Scientist: The target is a two-component response regulator from Erythrobacteraceae.

Target sequence: MKRIMVVDDEALVLFDLVMTVEDLGYEVFCDSISVPDALECLGDDCPDAALLDIDVGGTLVWPLARVLKERGCPIAFVSANGAHQELKGEFADAGFIDKPASSDQIGMTLERLLGTAQVEPQAIAARA

Starting minibinder: SDREEERRERMPNAIFDELGITDPAERERYKAEVGPPVDENGRRLTFRELVNRFLRVLKERLQ

The predicted pose of the binder on its target:
């Protein structure tokens, strides 16, 4: 079963995301209302994908997002604000969902993220 | 317990914190009004059902 990390500082939004992810047939292994709590729950692990709010209780999610990206974890941001410069550069390949997020948007995004967590294109040729 | 059980345990206080409900006696009164996490037949509520029951009890604070 695929394991999803979910982060949002609004408890009602967080729990709705958790329920939506579980309804889609995935496991939520970490759900957190703060960046420090999320980093502690994550530890040295690597989830199959992450759904991250950008402004988490006055702290921007970038430190967590960088750790996840460094570990090869695909990311989608779920946010009311798509104007951050990092979305056009450092995280240009990340998914983005405008709040409020529908179950269909989350489902399509997770299918895309989980389908793209594969071997590098050059490595594919070498492994055949 | 498992990951879902831990989430169920955290859920009420996380919602209370978000709504600014800090009085322990008020928190206990809302939890008592929600009652045991079972339906009328004794079936354990799903997390979604439990959250929804909690929100119905708190609806005056959400308005």
């Amino acid at each position: 079963m695929k394991r999803i990390m979910v982060v949002d500082d609004e408890a009602l939004v967080l729990f709705d995301l958790v329920m939506t992810v579980e309804d889609l047939g995935y496991e939520v292994f970490c759900d957190s209302i703060s960046v420090p709590d999320a980093l502690e729950c994550l530890g040295d692990d690597c989830p199959d994908a992450a759904l991250l709010d950008i402004d988490v209780g006055g702290t921007l999610v970038w430190p967590l997002a960088r750790v996840l990206k460094e570990r090869g974890c695909p990311i989608a941001f779920v946010s009311a604000n798509g104007a951050h410069q990092e979305l056009k550069g450092e995280f240009a390949d990340a998914g983005f969902i405008d709040k409020p997020a529908s179950s269909d948007q989350i489902g399509m995004t997770l299918e895309r993220l989980l389908g793209t967590a594969q071997v590098e294109p050059q490595a594919i040729a070498a492994r055949a | 317990s498992d990951r879902e059980e831990e989430r169920r345990e955290r859920m009420p206080n996380a919602i209370f914190d978000e709504l600014g409900i800090t009085d322990p006696a008020e928190r206990e009164r809302y939890k008592a009004e929600v009652g045991p996490p079972v339906d009328e037949n004794g079936r354990r509520l799903t997390f979604r059902e439990l959250v929804n029951r909690f929100l119905r009890v708190l609806k005056e604070r959400l308005q």

All structures and binding effects here come from computation, not measurement.

The first candidate makes the binder mutations M11F, L55Q and L62I. M11 rests on target F15, while L55 and L62 graze target L12. Is this bad news for predicted binding?

Colleague: Yes, it's bad news. F11 still meets target F15, and Q55 and I62 settle against target L12, but binder R7 loses its hydrogen bond to the backbone of target V28. No single mutation can be blamed.

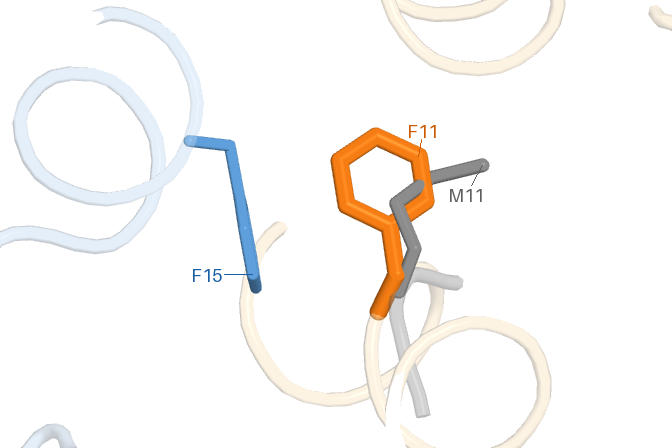
M11F beside target F15, with the old side chain gray, the new one orange and target residues blue. Each close-up shows one of several predicted models, with close polar atoms joined by dashes; the text counts only contacts that most of the models share.

Scientist: Binder R3 touches target F29, E18 touches target E10 and A11, and F47 touches target F15 and M19. Categorise the prediction for R3E, E18S and F47L together: affinity-enhancing, affinity-reducing or affinity-neutral.

Colleague: Strongly affinity-reducing, as modelled. No reliable bound structure emerges, and the mutations' effects can't be separated.

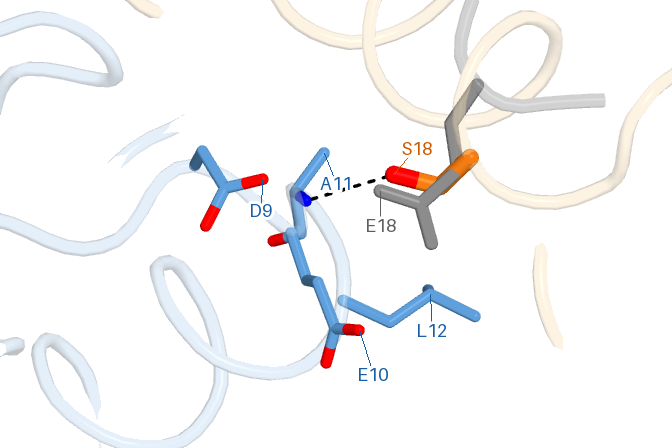
E18S near target D9, E10, A11 and L12.

Scientist: Next come E4R, A14Y and E18Q. Binder E4 has no lasting contact, A14 touches target F15, and E18 hydrogen-bonds to the backbone of target A11. Is this candidate predicted to bind worse than the baseline?

Colleague: No, better, and it becomes the baseline. Y14 spans target F15 and I33, Q18 bonds to the backbone of target A11 and L12, and R4 brushes target E22, E27 and V28. Binder R3 shifts toward target D31, S32 and D37. More hydrophobic coverage and less negative charge facing an acidic surface may both help.

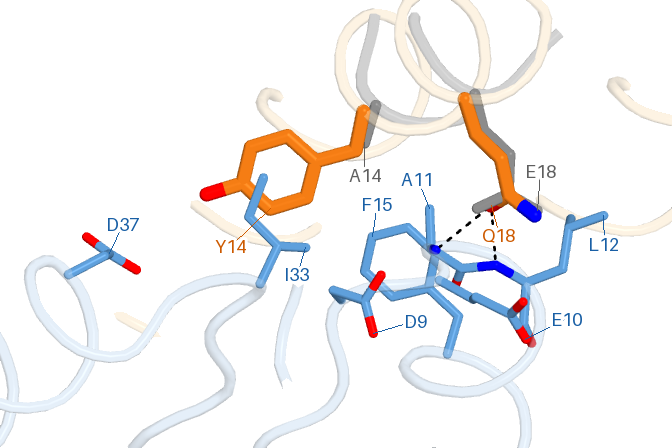
E18Q and A14Y with target E10, A11, L12, F15 and I33.

Scientist: Would Y14R, replacing that first-helix ring on target F15 and I33, strengthen the modelled grip?

Colleague: No, it weakens it greatly. R14 keeps both contacts and adds a salt bridge and backbone hydrogen bond to target D31, while binder R3 loses its new bonds. This hydrophobic spot probably suits a strongly polar side chain poorly.

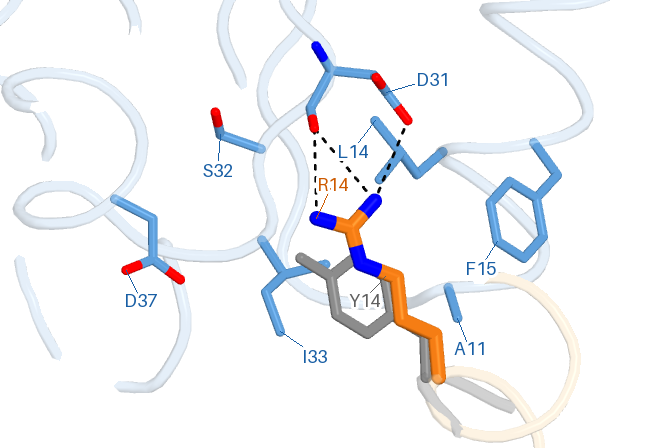
Y14R among target F15, D31 and I33.

Scientist: Binder R7, in the first helix, lies against target F15 and V18, forms salt bridges with target E22 and D31, and bonds to the backbone of target V28. Is predicted binding preserved, improved or reduced following R7Y?

Colleague: Sharply reduced, with no dependable pose. Tyrosine offers packing surface, but presumably can't replace the positive charge between those carboxylates.

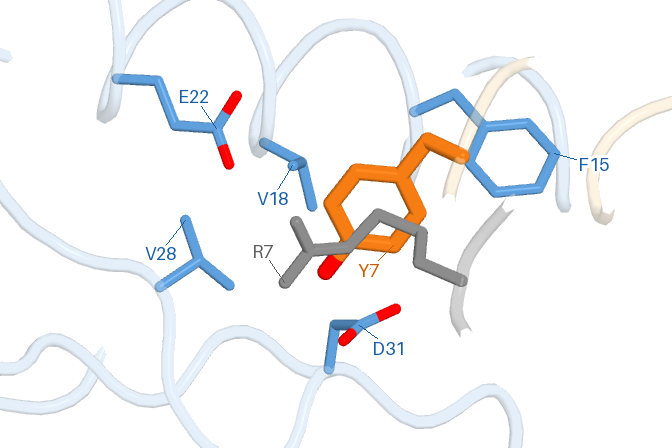
R7Y with target F15, V18, E22, V28 and D31.

Scientist: Binder R4 only skims target E22, E27 and V28. Is R4F bad news for computed binding?

Colleague: Yes, it is. F4 just grazes target V28, binder R3 loses its bond to target S32, and binder R7 leaves target F15. Even a loosely placed positive charge may be useful near those glutamates.

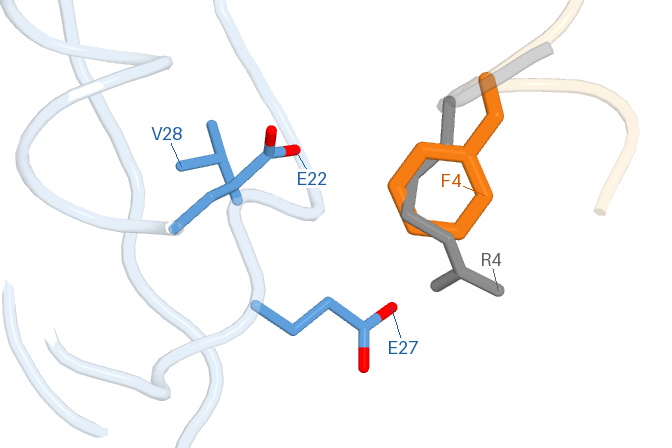
R4F near target E22, E27 and V28.

Scientist: R7Q replaces the arginine bridging target E22 and D31. How would you categorise its predicted effect on affinity?

Colleague: Affinity-reducing, by a wide margin, and the binder's placement becomes uncertain. Glutamine can hydrogen-bond, but it is shorter and neutral, so reach and charge probably matter.

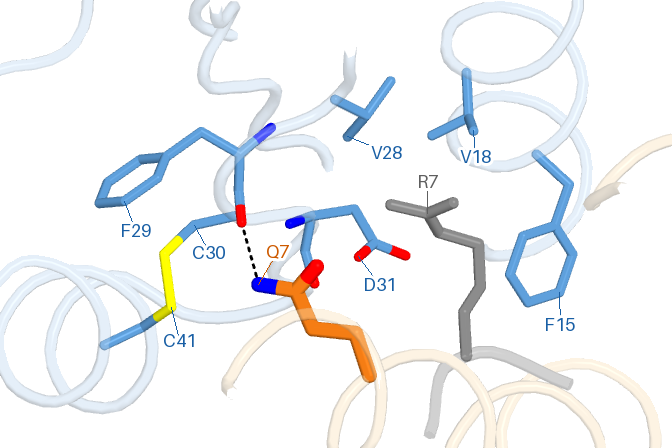
R7Q beside target F15, V18, V28 and D31.

Scientist: Now R3L, R4L and L55I. Binder R3 bonds to target D31, S32 and D37 and touches target C41. R4 skims the target's glutamates, and L55, in the third helix, meets target L12. Is predicted binding worse than the baseline's?

Colleague: Yes, worse. L3 lies against target E27, L4 finds no steady partner, and I55 stays on target L12. Losing positive charge may contribute, though no mutation is isolated.

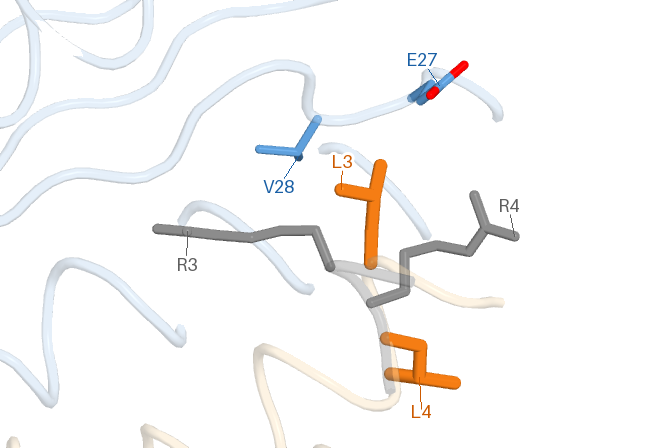
R3L and R4L near target E27 and V28, with the old binder laid onto the new pose.

Scientist: In the third helix, binder R48 rests on target M19 and pairs with target D23. Would R48L be expected to tighten the grip?

Colleague: No, the predicted grip is far weaker, with no trustworthy pose. Leucine could suit methionine, but it can't form the salt bridge, which is the likely loss.

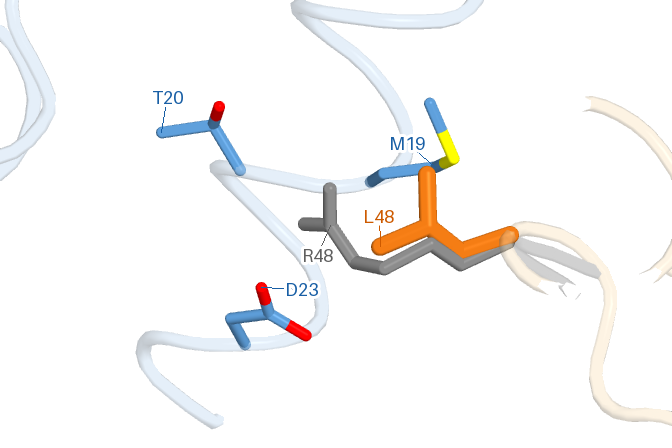
R48L laid onto the earlier pose, beside target M19, T20 and D23.

Scientist: And following R48Y, at that same contact with target M19 and D23, is modelled binding preserved, improved or reduced?

Colleague: Greatly reduced, again without a clear bound arrangement. A ring and a hydroxyl apparently don't substitute for the charge either.

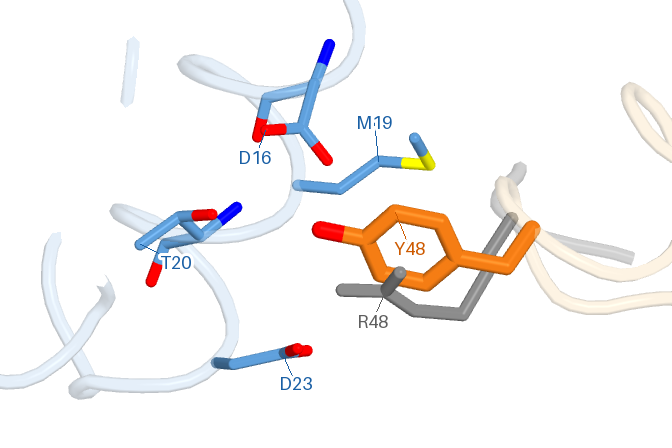
R48Y laid onto the earlier pose, near target D16, M19, T20 and D23.

Scientist: Y14N removes the ring covering target F15 and I33. Is that bad news for predicted binding?

Colleague: Yes, very bad news, and no convincing complex forms. Alanine and tyrosine are both accommodated here, while asparagine and arginine fare badly, suggesting a preference for nonpolar surface.

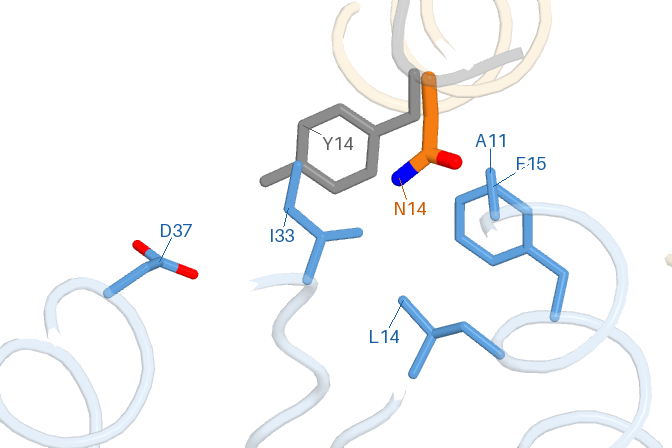
Y14N laid onto the earlier pose, by target F15 and I33.

Scientist: R7K keeps a positive charge where arginine meets target E22, D31 and the V28 backbone. Is it computed to be affinity-enhancing, affinity-reducing or affinity-neutral?

Colleague: Heavily affinity-reducing in the prediction, with the pose unresolved. Charge alone seems insufficient. Arginine's flat guanidinium group can bond to several partners in a geometry that lysine's amine probably can't match.

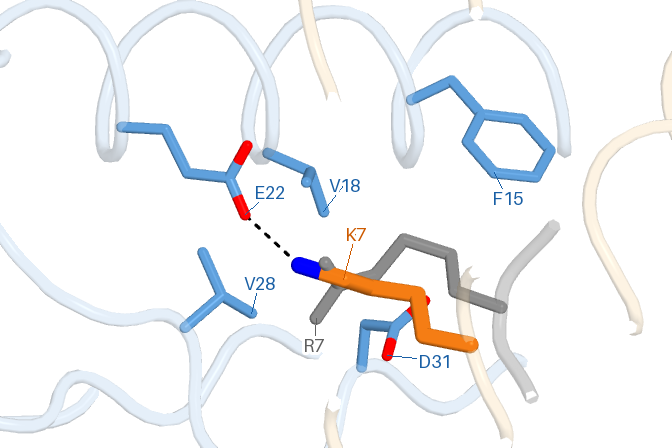
R7K with target F15, V18, E22, V28 and D31.

Scientist: Binder Q18, in the first helix, touches target E10 and bonds to the backbone of target A11 and L12. Is the Q18S candidate predicted to bind worse than the baseline?

Colleague: Yes, far worse, and it can't be placed reliably. Serine is probably too short to reach that backbone, which may also have hurt the candidate containing E18S.

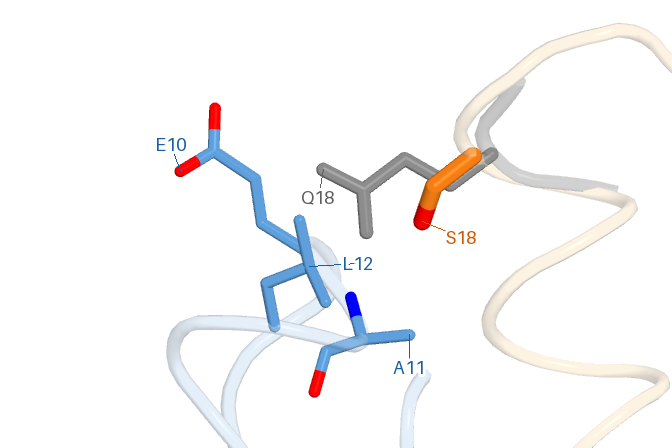
Q18S laid onto the earlier pose, beside target E10, A11 and L12.

Scientist: Early in the first helix, binder R3 hydrogen-bonds to target S32 and the D31 backbone, forms a salt bridge with target D37 and touches target C41. Would R3A strengthen the predicted grip?

Colleague: Yes, it does, and it joins the baseline. A3 only brushes target V28 and F29, so the contacts don't explain the gain.

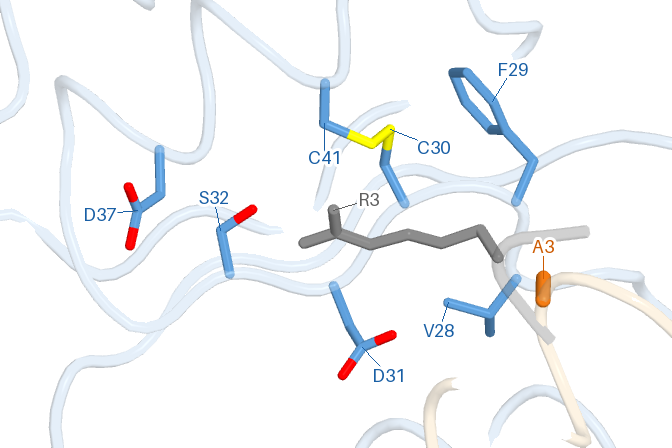
R3A near target V28, F29, D31, S32 and D37.

Scientist: Binder Q18 now lies against target E10 and L12, keeping its backbone bonds. Is computed binding preserved, improved or reduced following Q18R?

Colleague: Much reduced. R18 holds no steady contact, and binder R7 slips off target F15. Backbone NH groups at the start of a target helix likely want a hydrogen-bond acceptor within reach, which glutamine or glutamate supplies and arginine lacks.

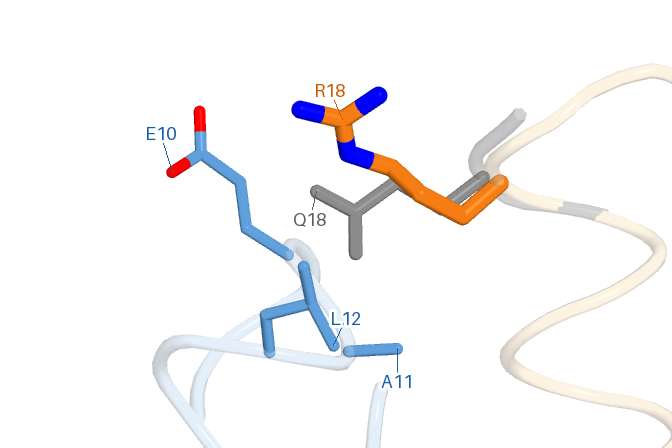
Q18R beside target E10, A11 and L12.

Scientist: Binder V51, in the third helix, has no lasting contact with the target. Is V51F bad news for predicted binding?

Colleague: No, it's good news, and the mutation is kept. F51 reaches target L12, F15 and M19, probably covering a hydrophobic patch beyond valine's reach. Binder L55 leaves target L12, and binder Q18 trades its backbone bond with target L12 for one with target D9.

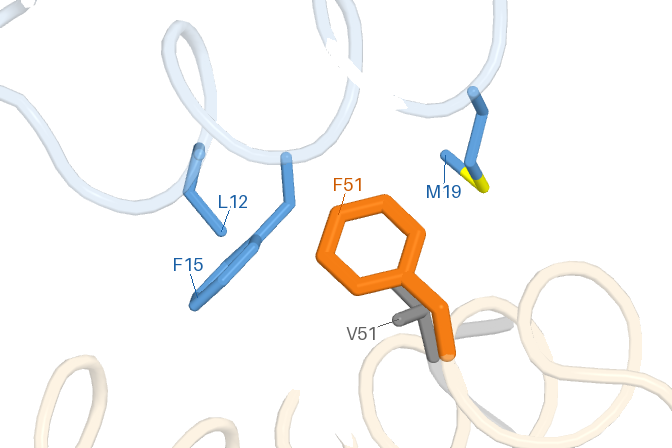
V51F against target L12, F15 and M19.

Scientist: Which design comes out best overall?

Colleague: The one carrying R3A, E4R, A14Y, E18Q and V51F. It is predicted to bind far better than the start, with a confidently modelled interface.

Final sequence: SDAREERRERMPNYIFDQLGITDPAERERYKAEVGPPVDENGRRLTFRELFNRFLRVLKERLQ

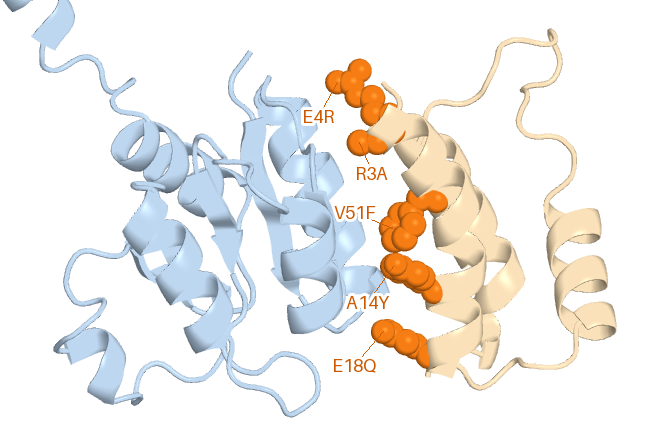
The final complex, with the target pale blue, the binder pale orange and side chains that differ from the start as orange spheres.

Scientist: So what does this target want from a binder?

Colleague: The predictions favor a hydrophobic centre bordered by positive charge. Binder M11, Y14, I15, F47 and F51 cover target L12, F15, M19 and I33, with aromatic rings favored at binder positions 14 and 51. Binder R7 pairs with target E22 and D31, and binder R48 with target D23, while binder R4 and R10 add salt bridges to target E22 and D31 respectively. Binder position 18 suits an acceptor of glutamine's length, and position 3 does better with alanine than arginine.

They disfavor replacing binder R7, even with lysine, removing the charge at R4 or R48, putting arginine or asparagine at position 14, and putting serine or arginine at position 18.